# Designing a minibinder for YvyG

The target is the uncharacterized protein YvyG from Bacillus subtilis.

Target sequence: MSAKAIIEQLKRLCVLHEHLLTLSEEKTEALKAGKTKELSNILTKEQKYIQAITQTEDDRIKTTSAFLGYSENNTISACIAKTSGSEKEELEQLYESLSQVLGRLKKVNEMNRQLTRDALQFISISYDMLVPKENNFNYSKSIKAELPKSSKMKLFDSKA

Starting binder sequence: MSFEELLKAAEAVLDSGDSEDAAILLARLGHFIYDEEIKAIIEGDENSVTPEELEENKKKMEEYSKKFNEFMKKLKEAQQ

Structure prediction before any mutation:
């Protein structure tokens, strides 16, 4: 059984994640600049790549299981261990590339998470949002910055 | 804060007319989807997960993506 299908799926995953990394870096700049319409456009493109990644990963998992002959612990590392020659070398290179882009994505995502948290620190959302039977959802900006739940709720001020 | 709680907050903010803060809240909703997708790939290769855990995560991600996309459509309409 050949690893060629897995190799093509990993190449596609690498390309898709490189595009996602570029978008994530653009998201950082949009967040810093407060350009929320640009942010929305970036989020639209992100969802398309995430959908493609999810589909490609689903296909790869099935291909990996068929290649290995089992479905538990059907990792890329297990595929590498079962191959030899040029296919093994190509899998190793793709695994390294994918690992590097995922690590870079993780770092950019952590920065973007912090930027969104900082941008929202002045939002006060009332207790009624967490008690869904109430018809009054209260949202305020700026006016309640000095009173962000001071009496009853720590909705956003307790984020770690 | 759960995805559902954050989505309710984002809807309230958008209903109030603040499409700028709603866009930032949508980005935070995206982190639930984005981080879980990347985590699944890393953990699926370095730390094995059961087929049941993998399937449950996929269902959750599909549900979150659907709700995320529905909200994004509303947000983009409000931004026009």
């Amino acid at each position: 059984m050949s690893a060629k299908a897995i190799i093509e799926q990993l190449k596609r995953l690498c390309v898709l994640h490189e595009h996602l990394l570029t978008l994530s870096e653009e998201k950082t700049e949009a967040l810093k600049a407060g350009k929320t319409k640009e942010l929305s456009n970036i989020l639209t493109k992100e969802q398309k790549y995430i959908q493609a990644i999810t589909q490609t990963e689903d296909d790869r998992i099935k291909t990996t299981s068929a290649f290995l002959g089992y479905s538990e612990n059907n990792t890329i590392s297990a595929c590498i261990a079962k191959t030899s020659g040029s296919e093994k070398e190509e899998l190793e290179q793709l695994y390294e590339s994918l690992s590097q882009v995922l690590g870079r994505l993780k770092k950019v995502n952590e920065m973007n998470r912090q930027l969104t948290r900082d941008a929202l620190q002045f939002i006060s959302i009332s207790y009624d949002m967490l008690v869904p039977k109430e018809n009054n959802f209260n949202y305020s900006k700026s006016i309640k910055a000095e009173l962000p739940k001071s009496s009853k709720m720590k909705l956003f001020d307790s984020k770690a | 804060m759960s995805f559902e709680e954050l989505l309710k907050a984002a809807e309230a903010v958008l209903d109030s007319g603040d499409s700028e803060d709603a866009a930032i809240l949508l980005a935070r909703l995206g982190h639930f989807i984005y981080d879980e997708e990347i985590k699944a790939i890393i953990e699926g290769d370095e730390n094995s997960v059961t087929p049941e855990e993998l399937e449950e995560n996929k269902k959750k991600m599909e549900e979150y993506s659907k709700k995320f996309n529905e909200f994004m459509k509303k947000l983009k309409e409000a931004q026009q």

All structures and binding effects here are computed, and none has been checked by experiment.

## 1. G44S

The binder mutation G44S is computed to be favorable and becomes the baseline. In helix 2, glycine only grazes target T75, while serine also comes near target E57, R60 and I61. Binder N47 gains a hydrogen bond to target N73, although several contacts with target Y139 disappear. Serine's own contacts are faint, so the benefit may come from replacing a flexible glycine within a helix.

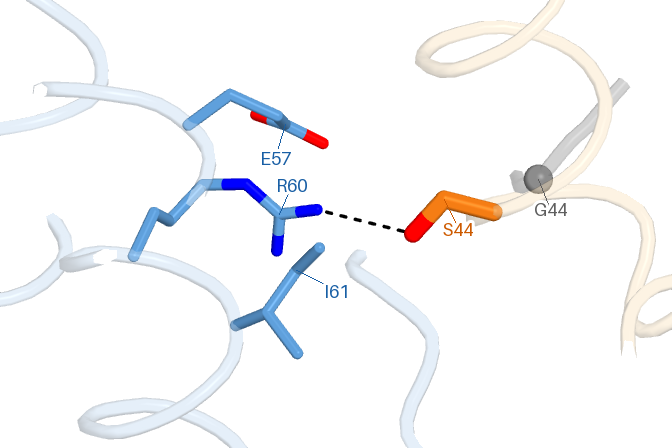
G44S near target E57, R60 and I61, with the old side chain in gray, the new one in orange and target residues in blue. Here and below, any dashes link polar atoms that lie close in one sampled model; the text counts only contacts that most of the models share.

## 2. H31K/Y34F

With H31K/Y34F, predicted binding is far weaker, and the baseline stands. In binder helix 2, H31 hydrogen-bonds to target N109 and lies against N112 and R113. Binder Y34 rests on target L20, E46 and L105 and hydrogen-bonds to S24.

The candidate cannot be placed reliably on the target. Phenylalanine lacks the hydroxyl, and lysine could bring positive charge near target R113, but either mutation might be responsible.

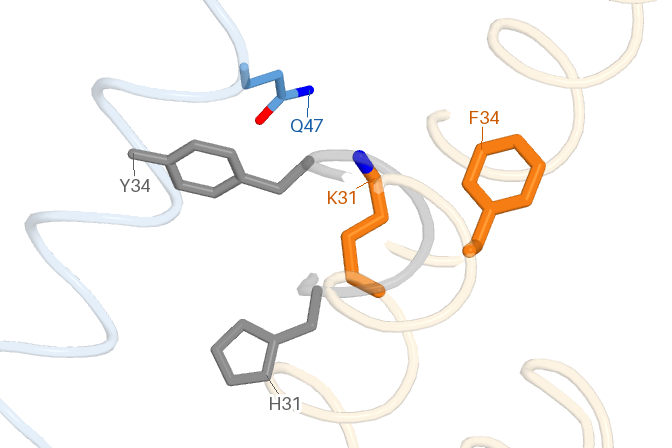
H31K/Y34F with target Q47, the old binder superimposed on the new pose.

## 3. R28N

R28N has a negative predicted effect and is dropped. This helix 2 arginine lies against target T116 and L120, close to the like charge of target R117. Asparagine keeps both contacts, removes that repulsion and adds a hydrogen bond to T116.

The local contacts therefore do not explain the result. Farther away, binder I38, I41 and K76 lose contacts with target L102, E57 and T44, respectively, which may outweigh the gains.

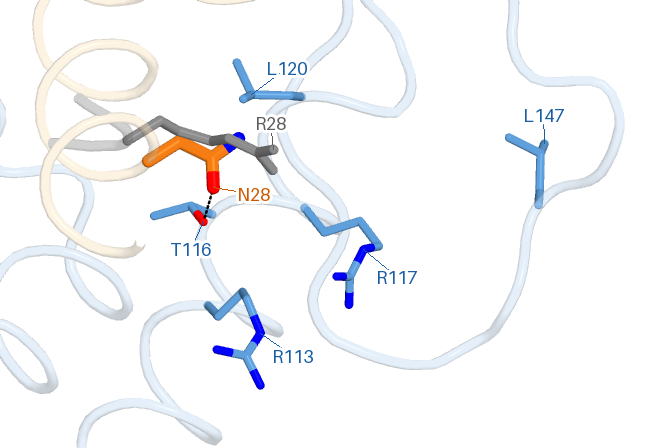
R28N among target R113, T116, R117 and L120.

## 4. D45T/N69H

The D45T/N69H candidate is expected to be a weaker binder, so neither mutation is kept. At the end of helix 2, binder D45 hydrogen-bonds to target Y95 and the backbone of target I76. Threonine instead meets target L98 and L102, and the binder sits differently.

In helix 3, N69 only brushes target Q47, and histidine finds no lasting partner. Losing the aspartate's hydrogen bonds plausibly shifts the binder, though the pair does not isolate that cause.

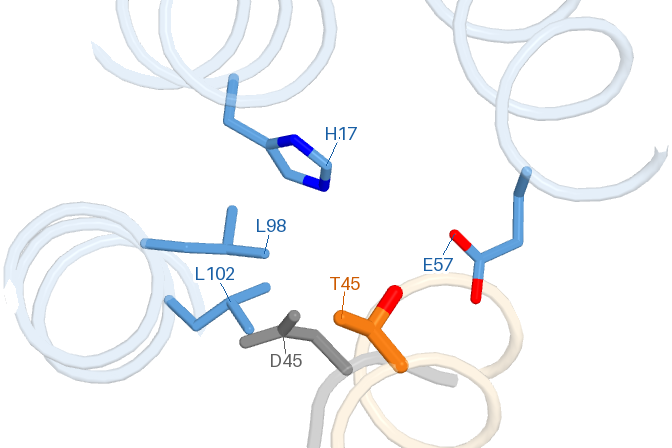
D45T with target H17, E57, L98 and L102, the old binder overlaid on the new pose.

## 5. A27Y/H31W

A27Y/H31W is computed to be strongly unfavorable, leaving the baseline unchanged. On helix 2, binder A27 fits against target L39 and L43, and binder H31 against target N109, N112 and R113. No dependable bound arrangement emerges for the candidate. Two bulky rings one turn apart may keep the helix from seating, but their separate effects are unknown.

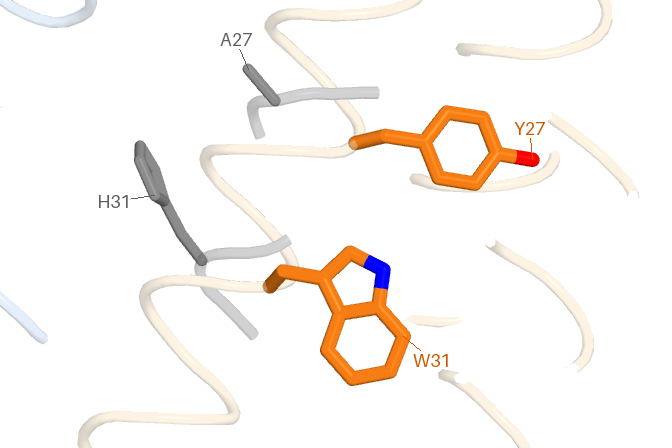
A27Y/H31W, with the old binder superimposed on the new pose.

## 6. D21L/D35E

Predicted binding is stronger with D21L/D35E, and both helix 2 mutations join G44S in the baseline. Binder D21 touches target I123, whereas leucine covers A119, F122 and I123, a nonpolar patch that suits a hydrocarbon side chain.

Binder D35 has a hydrogen bond to target N109 and a salt bridge with R113, and glutamate holds neither in this model. Binder E37 gains a hydrogen bond to target H17. The leucine packing is a plausible source of the gain, but it is not tested alone.

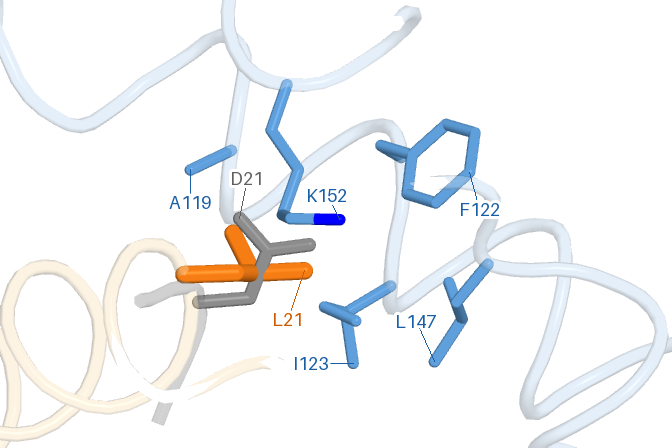
D21L beside target A119, F122 and I123.

## 7. H31G/E37F

H31G/E37F leaves predicted binding about the same and is not adopted. In helix 2, glycine gives up histidine's packing against target N109 and R113 but makes a backbone hydrogen bond to N109. Phenylalanine loses glutamate's hydrogen bond to target H17, keeps the contact with I53 and adds I50. The trades may cancel, or both positions may be tolerant.

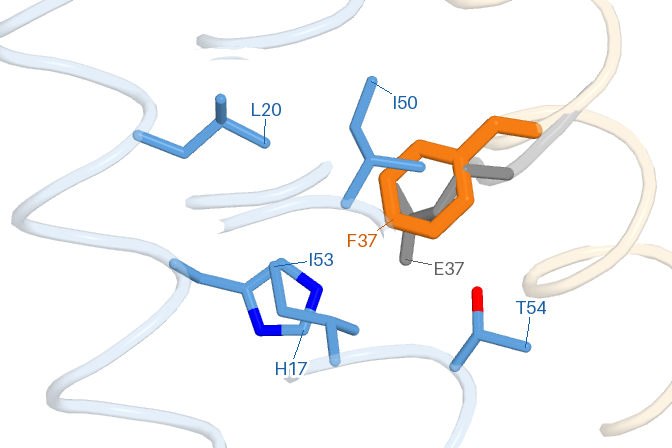
E37F near target H17, I50 and I53.

## 8. Y34Q/I38V

The predicted effect of Y34Q/I38V is positive, and both helix 2 mutations enter the baseline. Glutamine keeps tyrosine's hydrogen bond to target S24 and its contacts with L20 and N109, while giving up E46 and L105. The aromatic ring thus appears dispensable.

Valine retains isoleucine's contact with target K106 and adds L102, and binder H31 gains hydrogen bonds to target K27 and N109. Together, the smaller side chains may let the helix settle more closely.

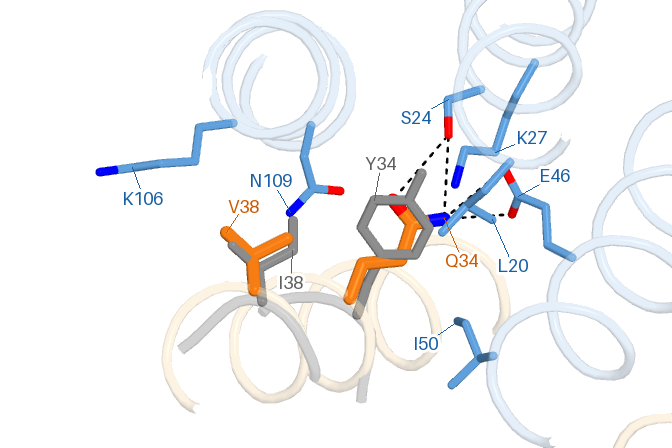
Y34Q/I38V among target L20, S24, K27, E46, K106 and N109.

## 9. E35D/S65H

E35D/S65H is computed to be neutral, so the baseline stays. Binder E35 now forms a salt bridge with target R113 but lies near the like charge of target E110. Aspartate keeps the bridge and adds a hydrogen bond to target N109.

In helix 3, histidine exchanges serine's hydrogen bond to target Q51 for one to Q47 and leans on I50 and Q51. Binder Q34 loses its bond to target S24, perhaps offsetting these additions.

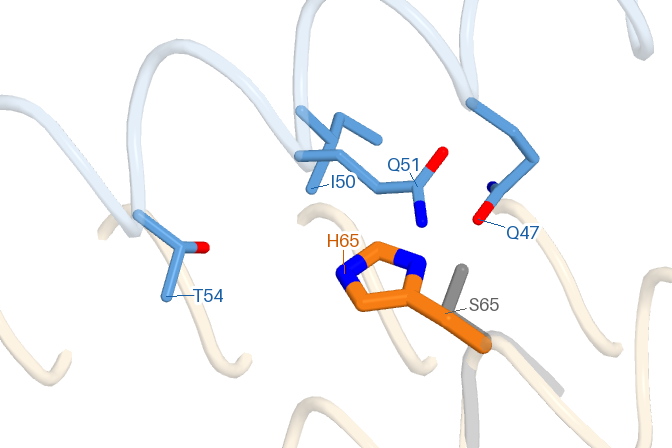
S65H beside target Q47, I50, Q51 and T54.

## 10. H31I/N69D

With H31I/N69D, predicted binding is essentially unchanged, and the pair is set aside. Isoleucine preserves packing against target N112 and R113 but loses the hydrogen bonds to K27 and N109. In helix 3, aspartate turns a marginal contact with target Q51 into a hydrogen bond. Along with the glycine candidate, this suggests that binder position 31 does not strictly need histidine.

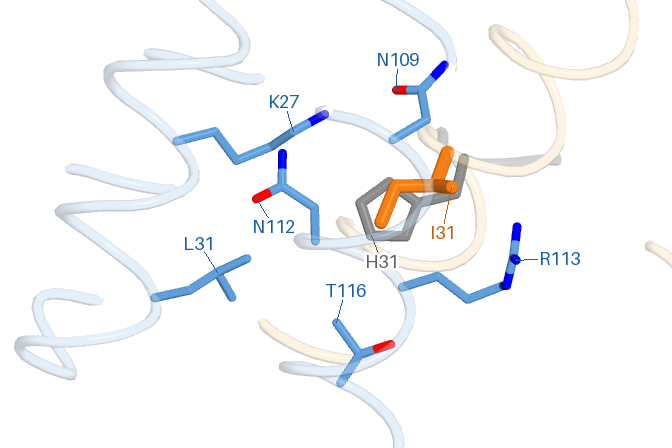
H31I among target K27, N109, N112 and R113.

## 11. I24H/F68L

I24H/F68L is expected to give a weaker binder and is not carried forward. In helix 2, binder I24 sits against target T116, whereas histidine only skims L31, T36, T116 and A119. In helix 3, leucine retains phenylalanine's contact with target Q47.

Binder L21 and A27 also lose their contacts with target I123 and L39. A polar ring may fit this region poorly, although the smaller residue at position 68 could contribute.

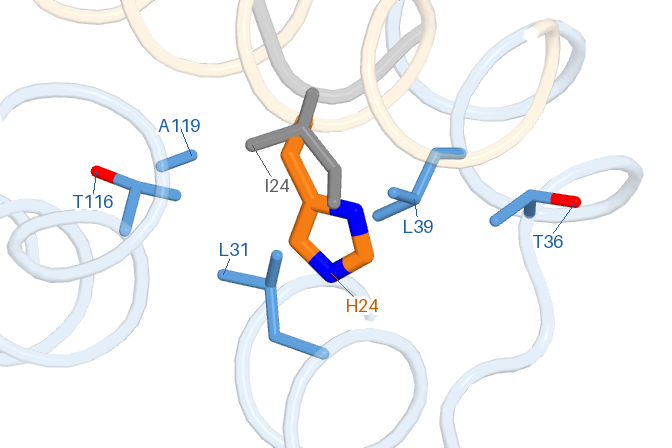
I24H near target L31, T36, T116 and A119.

## 12. V49S

The predicted effect of V49S is negligible, and valine stays. This binder loop residue makes a backbone hydrogen bond to target N74, while serine has no persistent contact. Binder helix 1 gains contacts with target L130, M153 and F156 as others with target I123 and I50 are lost. The loop bond appears replaceable.

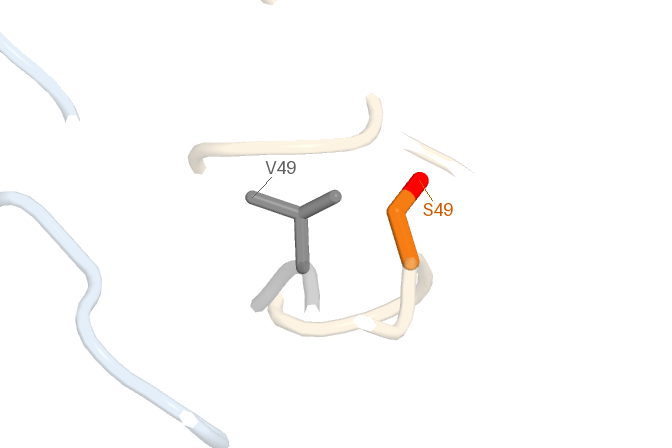
V49S, with the old binder overlaid on the new pose.

## 13. E20L/Q34H

Predicted binding is much weaker with E20L/Q34H, so the baseline holds. Early in helix 2, leucine trades glutamate's faint contact with target T36 for packing against target G34. Histidine loses glutamine's hydrogen bond to target S24, bonds to N109 instead and adds contacts with I50 and L105.

Binder H31 meanwhile loses its hold on target N109, suggesting competition between the histidines. Loss of the S24 bond is probably not the whole cause, since candidate 9 tolerates it, and E20L may share the blame.

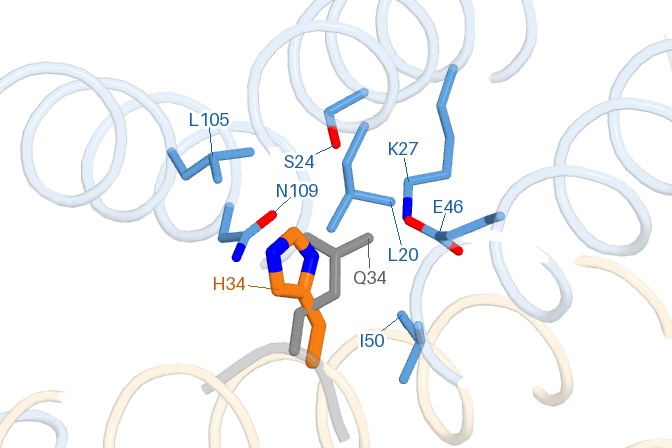
Q34H among target L20, S24, I50, L105 and N109.

## 14. D45I/S48G

D45I/S48G is computed to be slightly favorable, and both mutations pass into the baseline. Binder D45 at this stage engages only target Y95. Isoleucine gives up that hydrogen bond but nestles against target I76, Y95 and L98, and its backbone bonds to that of I76.

In the binder loop, glycine loses serine's contacts with target N73 and only grazes N74 and T75. Isoleucine may fill the largely nonpolar site better than threonine does in candidate 4, though the baseline and partner mutation differ.

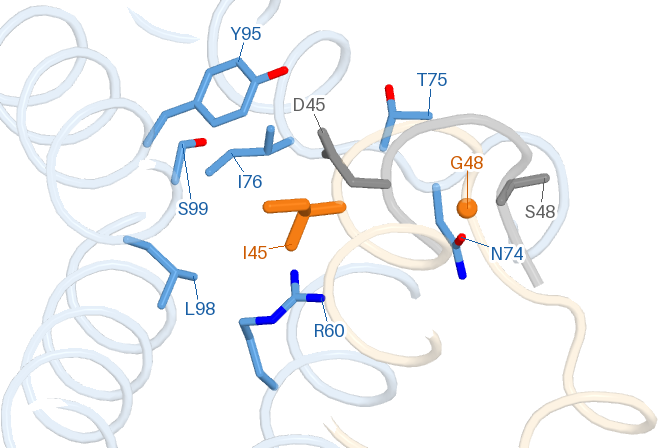
D45I/S48G near target N74, T75, I76, Y95 and L98.

## 15. A9L

A9L makes no appreciable difference to predicted binding and is left out. In helix 1, alanine has no stable target contact, while leucine reaches target V131. Binder M1, E5 and K8 gain contacts nearby, and binder I24 loses target A119. Extra contact along helix 1 seems to add little.

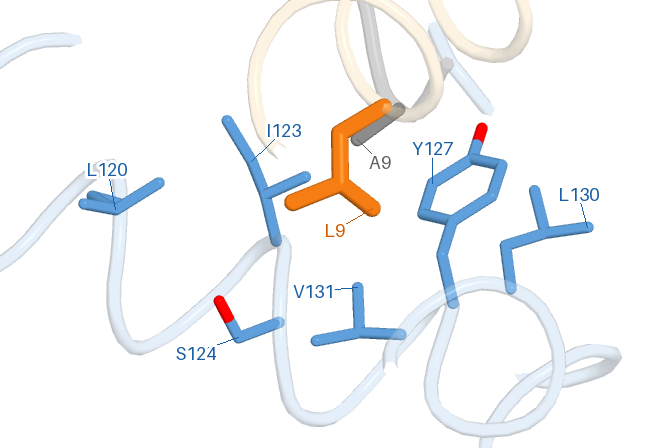
A9L near target I123, Y127, L130 and V131.

## What YvyG wants from a binder

The best design is candidate 14, which carries D21L/Y34Q/D35E/I38V/G44S/D45I/S48G and is predicted to bind far more strongly than the start.

Final sequence: MSFEELLKAAEAVLDSGDSELAAILLARLGHFIQEEEVKAIIESIENGVTPEELEENKKKMEEYSKKFNEFMKKLKEAQQ

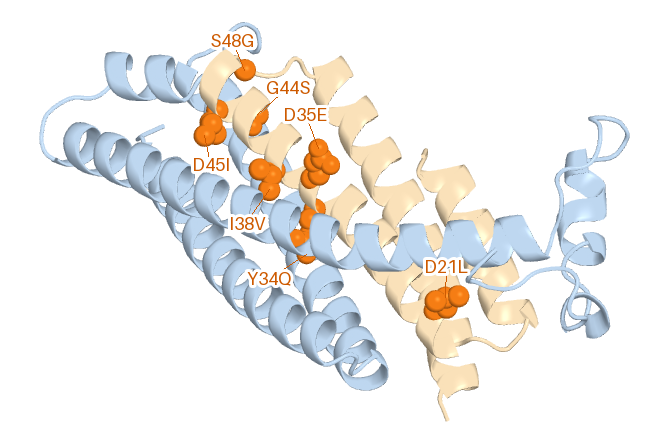
The final complex, with the target in pale blue, the binder in pale orange and side chains that differ from the start as orange spheres.

The predictions favor an interface carried by binder helix 2, with nonpolar side chains near both ends. Binder L21 meets target I123, binder I24 meets target T116 and A119, and the small binder A27 fits against target L39 and L43. Farther along, binder V38 lies on target L102 and L105, and binder I45 on target I76, Y95 and L98. Helix 3 adds support, including binder F68 against target Q47.

Between those ends, the models favor several polar residues. Binder Q34 hydrogen-bonds to target S24 and E46, and binder S44 to target E57 and R60. Arginine is preferred to asparagine at binder position 28, and either acidic residue at position 35 can pair with target R113.

The predictions argue most strongly against paired bulky aromatics at binder positions 27 and 31, and against H31K/Y34F and E20L/Q34H. They also disfavor I24H/F68L and D45T/N69H. Because most mutations come in pairs, these preferences are firmer for the combinations than for any single residue.